# A minibinder against the helical face of a DUF7793 domain

A phenylalanine stood at the centre of the site, on a target helix lined with other aromatic rings and isoleucines. The target was a DUF7793 domain-containing protein from Bacteroidota, and the binder was an 85-residue minibinder.

Target sequence: MERKIITTATTSKAILELHQSKLVVIRITQPGMLEASDLREILDAQIKLTGKIKSVVVVILKEDTDINTEARKIIFSEELTQYSLKEIYVIKSKIQKILADFYTIFNSTPVPVFTFTKEEPAIDMGTRLSIQHNL

Starting binder: QSFESEDIKLIDNGKYSKAVKVALKELKKKSPRLANILYDFVKDADEERALKGVILTLQELEVLTPPGTEELKAVERVLKRAESQ

Structure prediction before any mutation:
Amino acid sequence: MERKIITTATTSKAILELHQSKLVVIRITQPGMLEASDLREILDAQIKLTGKIKSVVVVILKEDTDINTEARKIIFSEELTQYSLKEIYVIKSKIQKILADFYTIFNSTPVPVFTFTKEEPAIDMGTRLSIQHNL
Amino acid sequence: QSFESEDIKLIDNGKYSKAVKVALKELKKKSPRLANILYDFVKDADEERALKGVILTLQELEVLTPPGTEELKAVERVLKRAESQ
């Protein structure tokens, strides 16, 4: 019930799901490179989906998902995290783990960021956090 | 292959230790992209975080794996020596 999808939005490279728990799940649907414009398009879709309400966000990557230099500089910026309570990434590759670890080691995220290798525990954590926040 | 004198001589940037610069140079041989990205984080970070980031990256890329990497063992010795400073 709490994981039931209420509505979705689609961007050029992702599908966003709003769950009954108010969790936002972002599924990357296209292989390869994400650019800064792709990240901003996803943010715009999140804003429309949630009505500018901060949400717990789960981001599910593909094995070959990558980001270019400009996207890397903004992905955990104040601009792109302003509507996130916490961000939870489902990572699929060693390169993705290395990049996520850079942000953790260097304390470079304005909101808490967590990583998982499997979707189910990530959505479980996200759902629990979202329910707790909205009580 | 020698990492000691030649690899250490590059440090005029008061922000980075010689060991970090040697390790970034070694990483750049393996993955120029990751080395450039890691440099962007390291340039504003303290030495401990810089060393952790470099070591973790080299481990994930299996540059620090056991088989046949005397150059990598030399990098590890340099990093360990710098860490104790």
């Amino acid at each position: 019930m709490e994981r039931k999808i209420i509505t979705t939005a689609t961007t050029s490279k992702a599908i966003l799901e709003l769950h009954q728990s108010k969790l936002v799940v972002i599924r990357i649907t296209q292989p390869g490179m994400l650019e800064a414009s792709d990240l901003r398009e996803i943010l715009d879709a999140q804003i429309k989906l949630t009505g500018k309400i901060k949400s717990v966000v789960v981001v599910i990557l593909k094995e070959d998902t990558d980001i270019n230099t400009e996207a890397r500089k903004i992905i955990f910026s104040e601009e792109l995290t302003q509507y996130s309570l916490k961000e939870i990434y489902v990572i699929k590759s060693k390169i993705q783990k290395i990049l996520a670890d850079f942000y953790t080691i260097f304390n470079s995220t304005p909101v808490p960021v967590f990583t998982f290798t499997k979707e189910e525990p990530a959505i479980d954590m996200g759902t629990r956090l979202s329910i707790q926040h909205n009580l | 292959q020698s990492f000691e004198s030649e690899d250490i001589k590059l440090i005029d940037n008061g922000k980075y230790s010689k060991a970090v610069k040697v390790a970034l140079k070694e990483l750049k041989k393996k993955s120029p992209r990751l080395a450039n990205i890691l440099y962007d984080f390291v340039k504003d970070a303290d030495e401990e975080r810089a060393l952790k980031g470099v070591i973790l990256t080299l481990q994930e890329l299996e540059v620090l794996t056991p088989p046949g990497t005397e150059e990598l063992k030399a990098v590890e010795r340099v990093l360990k020596r710098a860490e104790s400073q």

That central residue was the target's Phe102, with Tyr103, Ile105 and Phe106 on one side and Ile95, Ile98 and Leu99 on the other. The binder met this surface with its helices 3 and 4, and made salt bridges at the rim to the target's Asp66, Arg72 and Lys94. Below, residues numbered up to 63 are the binder's, and those from 66 onward are the target's.

All structures and binding outcomes here were computer predictions, not measurements. Each mutant was built from the best design so far, called the parent, and compared with it.

## The edges of the site

The first mutant carried Glu60→Met in helix 4, where the glutamate had rested against the target's Lys97 and Ile98. Its predicted grip on the target loosened. The mutant could not be placed with confidence, so no contacts were available to explain the loss. Replacing a charge with a hydrophobic side chain beside Ile98 was apparently not enough in itself.

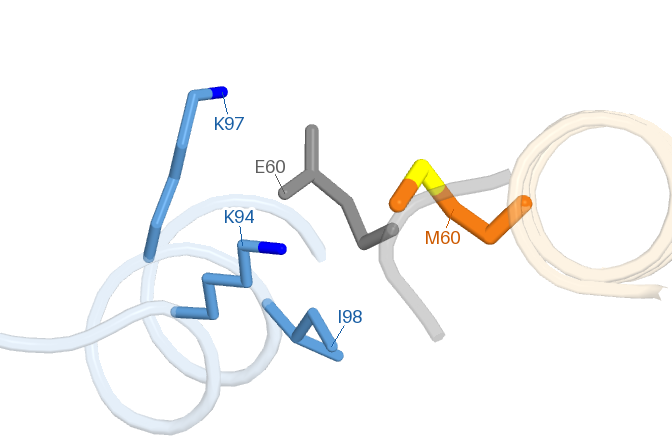
Glu60→Met, overlaid on the parent's pose near the target's Lys94, Lys97 and Ile98, with the old side chain in gray, the new one in orange and target residues in blue. Only one of the repeated predictions is pictured each time, with dashes for its possible hydrogen bonds; the text follows the consensus of the predictions, so the two can differ.

The next mutant combined Arg33→Gly, Leu34→Val and Leu61→Ile. Arg33 had formed a salt bridge with the target's Asp66 and a hydrogen bond to the backbone of Ile67, while both leucines had touched Ile98. The result was likely a poorer binder than the parent, by prediction, and had no reliable pose. Glycine cannot replace either side-chain interaction of arginine and tends to destabilize helices, but the three mutations could not be judged separately.

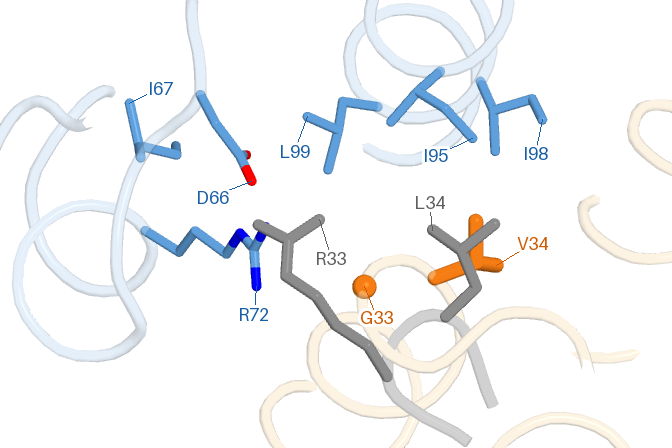
Arg33→Gly and Leu34→Val, with the target's Asp66, Ile67, Arg72, Ile95, Ile98 and Leu99.

Arg49→Leu changed a helix 4 residue that had hydrogen-bonded to the backbone of the target's Ile105 and leaned on Phe106. Set against the parent, its computed affinity came out behind. The binding geometry was uncertain, though a plausible cost was the hydrogen bond, which a leucine side chain cannot donate.

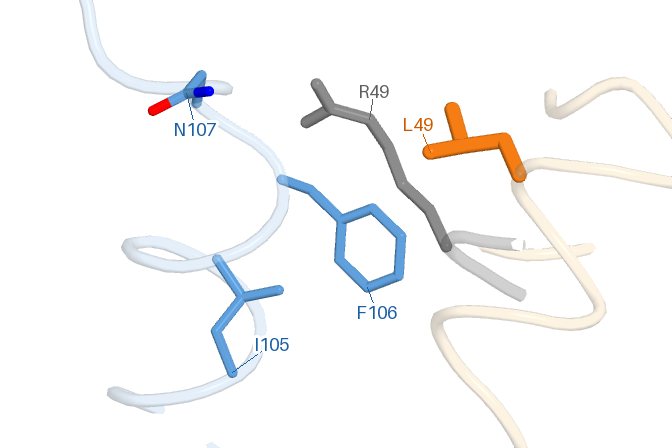
Arg49→Leu beside the target's Ile105, Phe106 and Asn107.

Lys28→Ala lay in helix 2, where the lysine had made no lasting contact with the target. Scoring this mutant suggested poorer predicted binding, and its placement was unresolved. The contacts offered no explanation; any effect may have been indirect, through the binder's fold or charge.

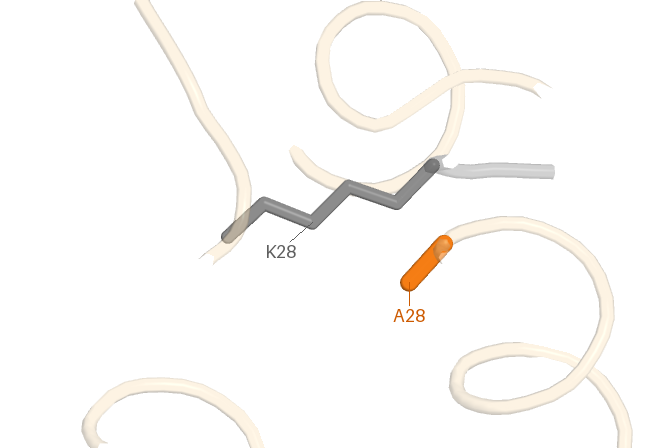
Lys28→Ala, overlaid on the parent's pose, with no target residue near enough to be drawn.

## The aromatic patch and helix 4

Phe41, in helix 3, had nestled against the target's Phe102, Tyr103 and Phe106. Once Phe41→Ile was introduced, the design was predicted to be a weaker binder. No dependable complex emerged. Isoleucine is hydrophobic too, but it probably lacked the reach and the flat face needed to meet this cluster of rings.

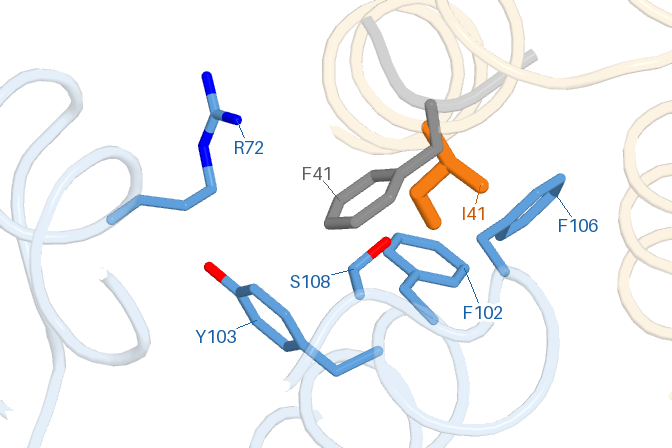
Phe41→Ile, overlaid on the parent's pose near the target's Arg72, Phe102, Tyr103 and Phe106.

Leu38→Phe, Leu56→Gln and Glu60→Ile came together. Leu38 had touched the target's Phe102 and Phe106, Leu56 had touched Asp101 and Ile105, and Glu60 lay against Lys97 and Ile98. After these mutations, the expected affinity was lower and the pose was in doubt. Crowding at position 38, added polarity at 56 and a poorly fitting branch at 60 were all possible causes, and none was isolated.

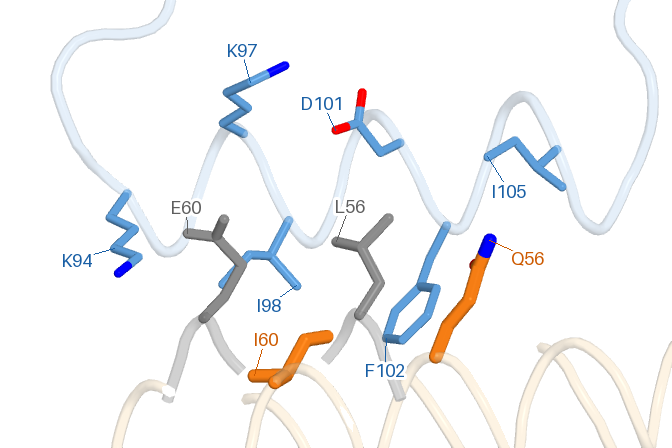
Leu56→Gln and Glu60→Ile, with the target's Lys97, Ile98, Asp101, Phe102 and Ile105.

Phe41→Val again replaced the ring that had met the target's Phe102, Tyr103 and Phe106. The modelled grip loosened, with no trustworthy placement. Together with the isoleucine mutant, this suggested that a short, branched aliphatic side chain could not fill the space of the ring.

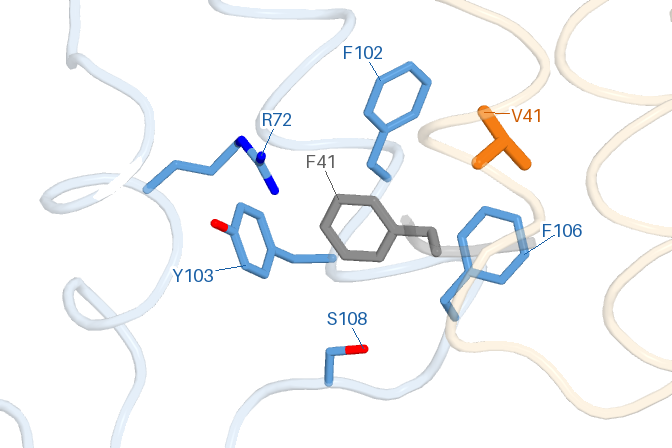
Phe41→Val, overlaid on the parent's pose near the target's Arg72, Phe102, Tyr103 and Phe106.

Glu60→Leu, Leu61→Ile and Glu62→Gln altered a continuous stretch of helix 4. Glu60 had contacted the target's Lys97 and Ile98, Leu61 had contacted Ile98, and Glu62 had formed a salt bridge with Lys94. The prediction was for a far better binder, and this mutant became the parent.

The binder settled into a shifted pose. Leu60 lay against the target's Ile95 and Ile98, while Ile61 and Gln62 made no persistent contact. Leu34 moved from Ile98 to Leu99, Leu56 gained Ile98 and Phe102, and Ile37 lost Leu99 and Phe102. The new register may have covered the target's aliphatic patch well enough to outweigh the lost salt bridge. The gain belonged to the set, however: methionine alone at position 60 had fared worse, as had an earlier combination containing Leu61→Ile.

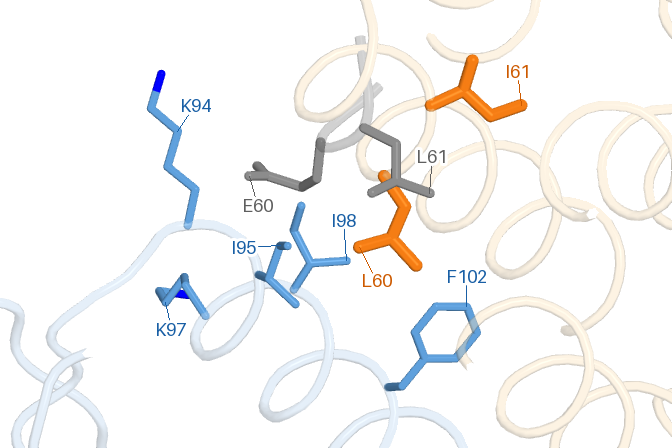
Glu60→Leu and Leu61→Ile, with the target's Lys94, Ile95, Lys97, Ile98 and Phe102.

## Around the target's Phe102

In the new parent, Leu56 touched the target's Ile98, Asp101 and Phe102. The predicted affinity of the Leu56→Met mutant came out about even, and the parent was kept. Methionine preserved those contacts and also reached Ile105. Elsewhere, Arg33 lost its salt bridge to Asp66, Ile37 left Arg72 and Gln59 left Ile98, so the local gain may have been offset by these losses.

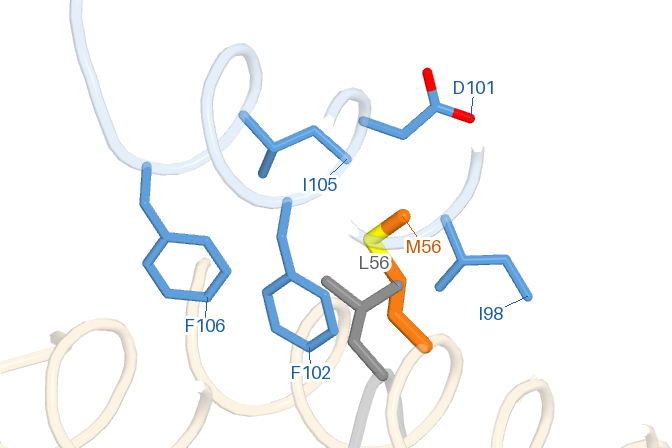
Leu56→Met among the target's Ile98, Asp101, Phe102, Ile105 and Phe106.

Leu38→Ala shortened a helix 3 side chain that now touched only the target's Phe102. Scoring suggested far better predicted binding, and the mutation was carried forward into a new parent. Alanine still touched Phe102, and no contacts were gained or lost elsewhere, so the contacts did not account for the improvement. A small, helix-favoring residue may have let the ring sit against the binder with less strain. That reading also fitted the earlier loss with phenylalanine here, although other mutations had accompanied it.

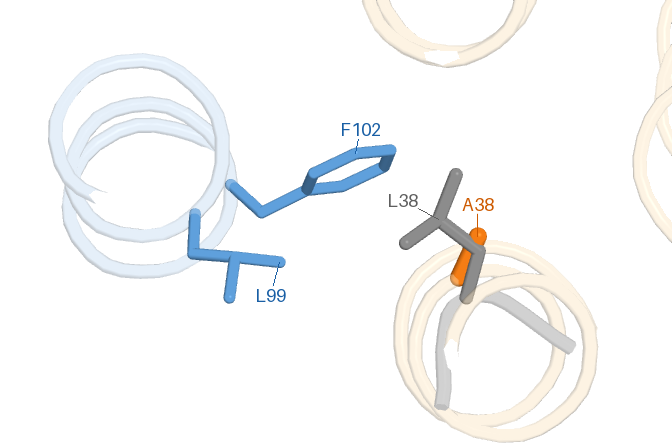
Leu38→Ala beside the target's Leu99 and Phe102.

One helical turn along, Val42 rested on the target's Phe106. With Val42→Met introduced, the design was computed to bind more weakly. Methionine reached both Phe102 and Phe106, and Leu56 picked up Ile105. However, Arg33 lost its bonds to both Asp66 and the Ile67 backbone, and Ile37 lost Arg72. The longer side chain may have tilted helix 3, trading its anchor at the rim for extra packing at the other end.

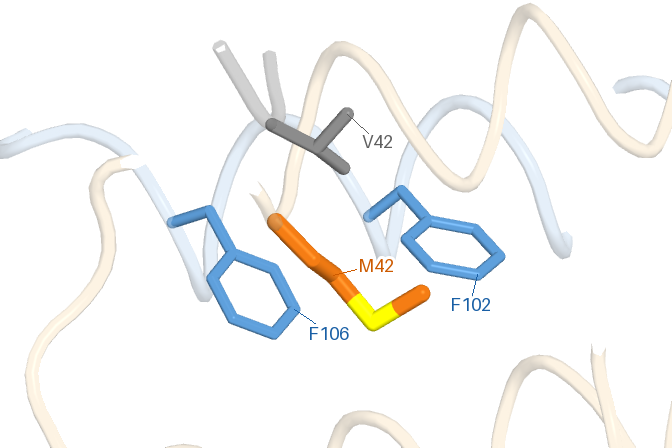
Val42→Met beside the target's Phe102 and Phe106.

## Across helices 3 and 4

Phe41→Glu, Asp46→Gly and Arg49→Glu formed the next mutant. Phe41 had contacted the target's Phe102, Tyr103 and Phe106, and Arg49 had contacted Phe106; Asp46, in the loop between the helices, had no stable partner on the target. After these changes, the predicted affinity was far lower, and no convincing pose was found. Burying a carboxylate among aromatic rings would be costly, which made position 41 a likely contributor, though the other mutations could also have mattered.

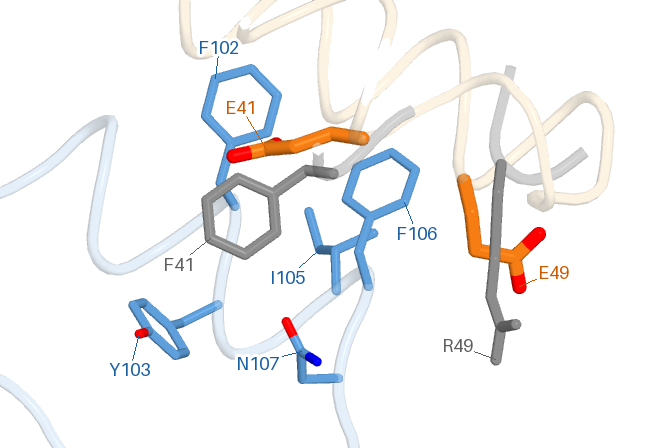
Phe41→Glu and Arg49→Glu, overlaid on the parent's pose near the target's Phe102, Tyr103, Ile105 and Phe106.

Another mutant joined Leu34→Met, Leu56→Trp and Thr57→Ile. Leu34 had lain against the target's Ile95 and Leu99, Leu56 against Ile98, Asp101 and Phe102, and Thr57 had only grazed Phe102. The modelled grip loosened greatly, and the complex was poorly defined. All three replacements were hydrophobic, so the trouble may have been shape or bulk, particularly that of tryptophan, but no single mutation could be blamed.

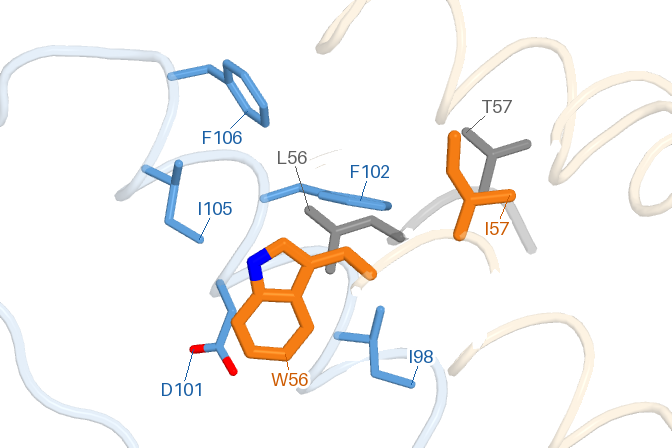
Leu56→Trp and Thr57→Ile, with the target's Ile98, Asp101, Phe102, Ile105 and Phe106.

Leu60→Gln changed a side chain that lay on the target's Ile98 in the current parent. It was predicted to give a far poorer binder, and it could not be reliably positioned. As a lone mutation, it showed that Leu60 mattered in this background, probably because a polar amide made a poor cover for the isoleucine. Given the earlier methionine result, the fit seemed to depend on shape or neighboring residues as well as hydrophobicity.

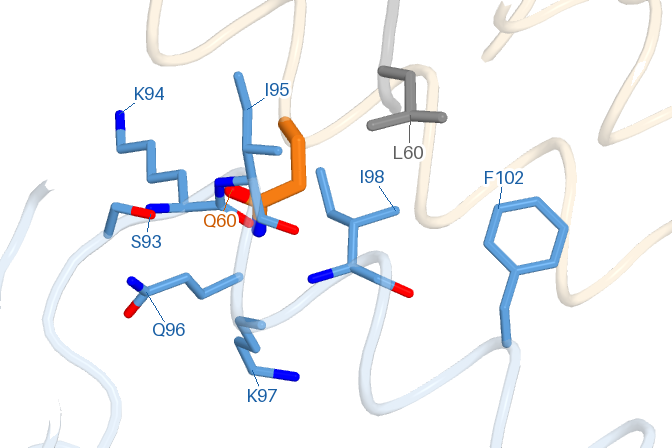
Leu60→Gln, overlaid on the parent's pose near the target's Lys94, Ile95, Lys97, Ile98 and Phe102.

Phe41→Ser, Leu56→Ala and Thr57→Leu were made together. Phe41 had met the target's Phe102, Tyr103 and Phe106, Leu56 had met Ile98, Asp101 and Phe102, and Thr57 had just brushed Phe102. The computed affinity came out far behind the parent's, with no credible pose. Shrinking positions 41 and 56 probably stripped packing from both sides of Phe102, although the contribution of each mutation remained unknown.

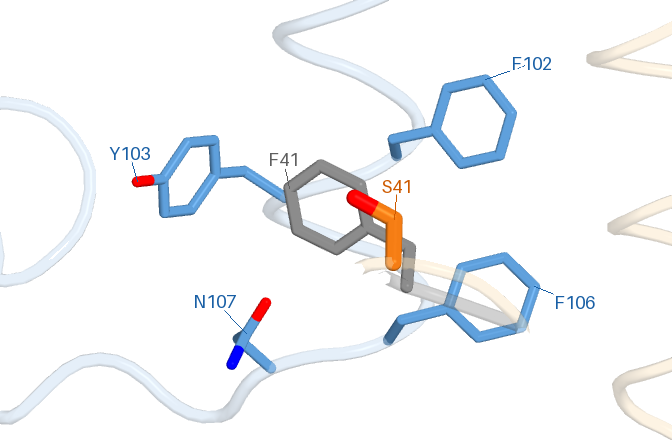
Phe41→Ser, overlaid on the parent's pose near the target's Phe102, Tyr103, Phe106 and Asn107.

Ile37→Trp enlarged a helix 3 residue whose only target partner was Arg72. Scoring suggested essentially unchanged predicted binding, so the parent stayed. Tryptophan kept Arg72 and also reached the target's Ile67, Leu99 and Tyr103. Asp40 gained packing against Arg72, and Leu60 against Leu99. There appeared to be room for a large ring here, but the contacts did not explain why filling it brought no benefit.

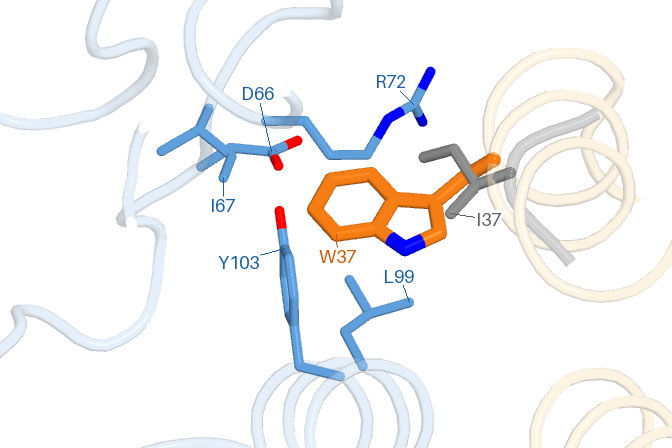
Ile37→Trp among the target's Asp66, Ile67, Arg72, Leu99 and Tyr103.

## What the target wanted from a binder

The best design carried Leu38→Ala, Glu60→Leu, Leu61→Ile and Glu62→Gln. It was predicted to bind far better than the starting design, with a confidently modelled interface.

Final binder: QSFESEDIKLIDNGKYSKAVKVALKELKKKSPRLANIAYDFVKDADEERALKGVILTLQLIQVLTPPGTEELKAVERVLKRAESQ

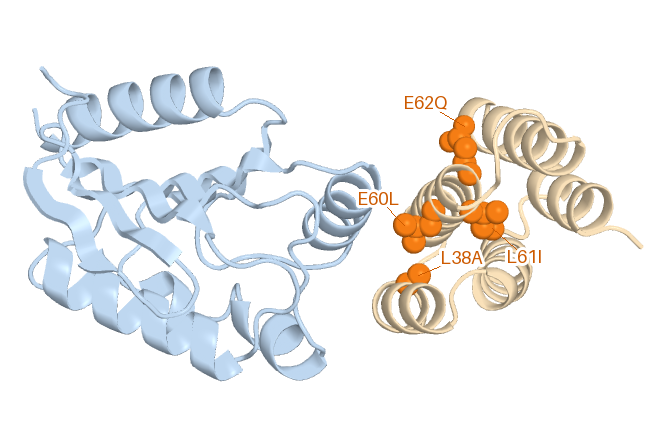
The whole final complex, with the target in pale blue, the binder in pale orange and the side chains that differ from the start as orange spheres.

At the target's aromatic patch, the predictions favored the ring of Phe41 against Phe102, Tyr103 and Phe106, flanked by compact side chains: alanine at position 38 and valine at 42. Along the aliphatic stretch, they favored leucine at 60 against Ile98, in the company of Ile61 and Gln62. Leu34 covered Ile95 and Leu99, Val63 touched Lys94 and Ile95, and Leu56 spanned Ile98 and Phe102. Methionine was tolerated at 56 and tryptophan at 37, neither with an advantage.

At the rim, the favored design kept Arg33 bonded to the target's Asp66 and Ile67 backbone, Asp40 paired with Arg72, and Arg49 against Phe106. The salt bridge to Lys94 was dispensable in the shifted pose.

The predictions argued against giving up the ring at 41, lengthening 42 to methionine or placing glutamine at 60. In the starting background, they also disfavored leucine at 49 and alanine at 28. Overall, they favored hydrophobic side chains sized to fit around Phe102 and Ile98 with the Arg33 anchor intact, and extra contacts alone did not bring better predicted binding.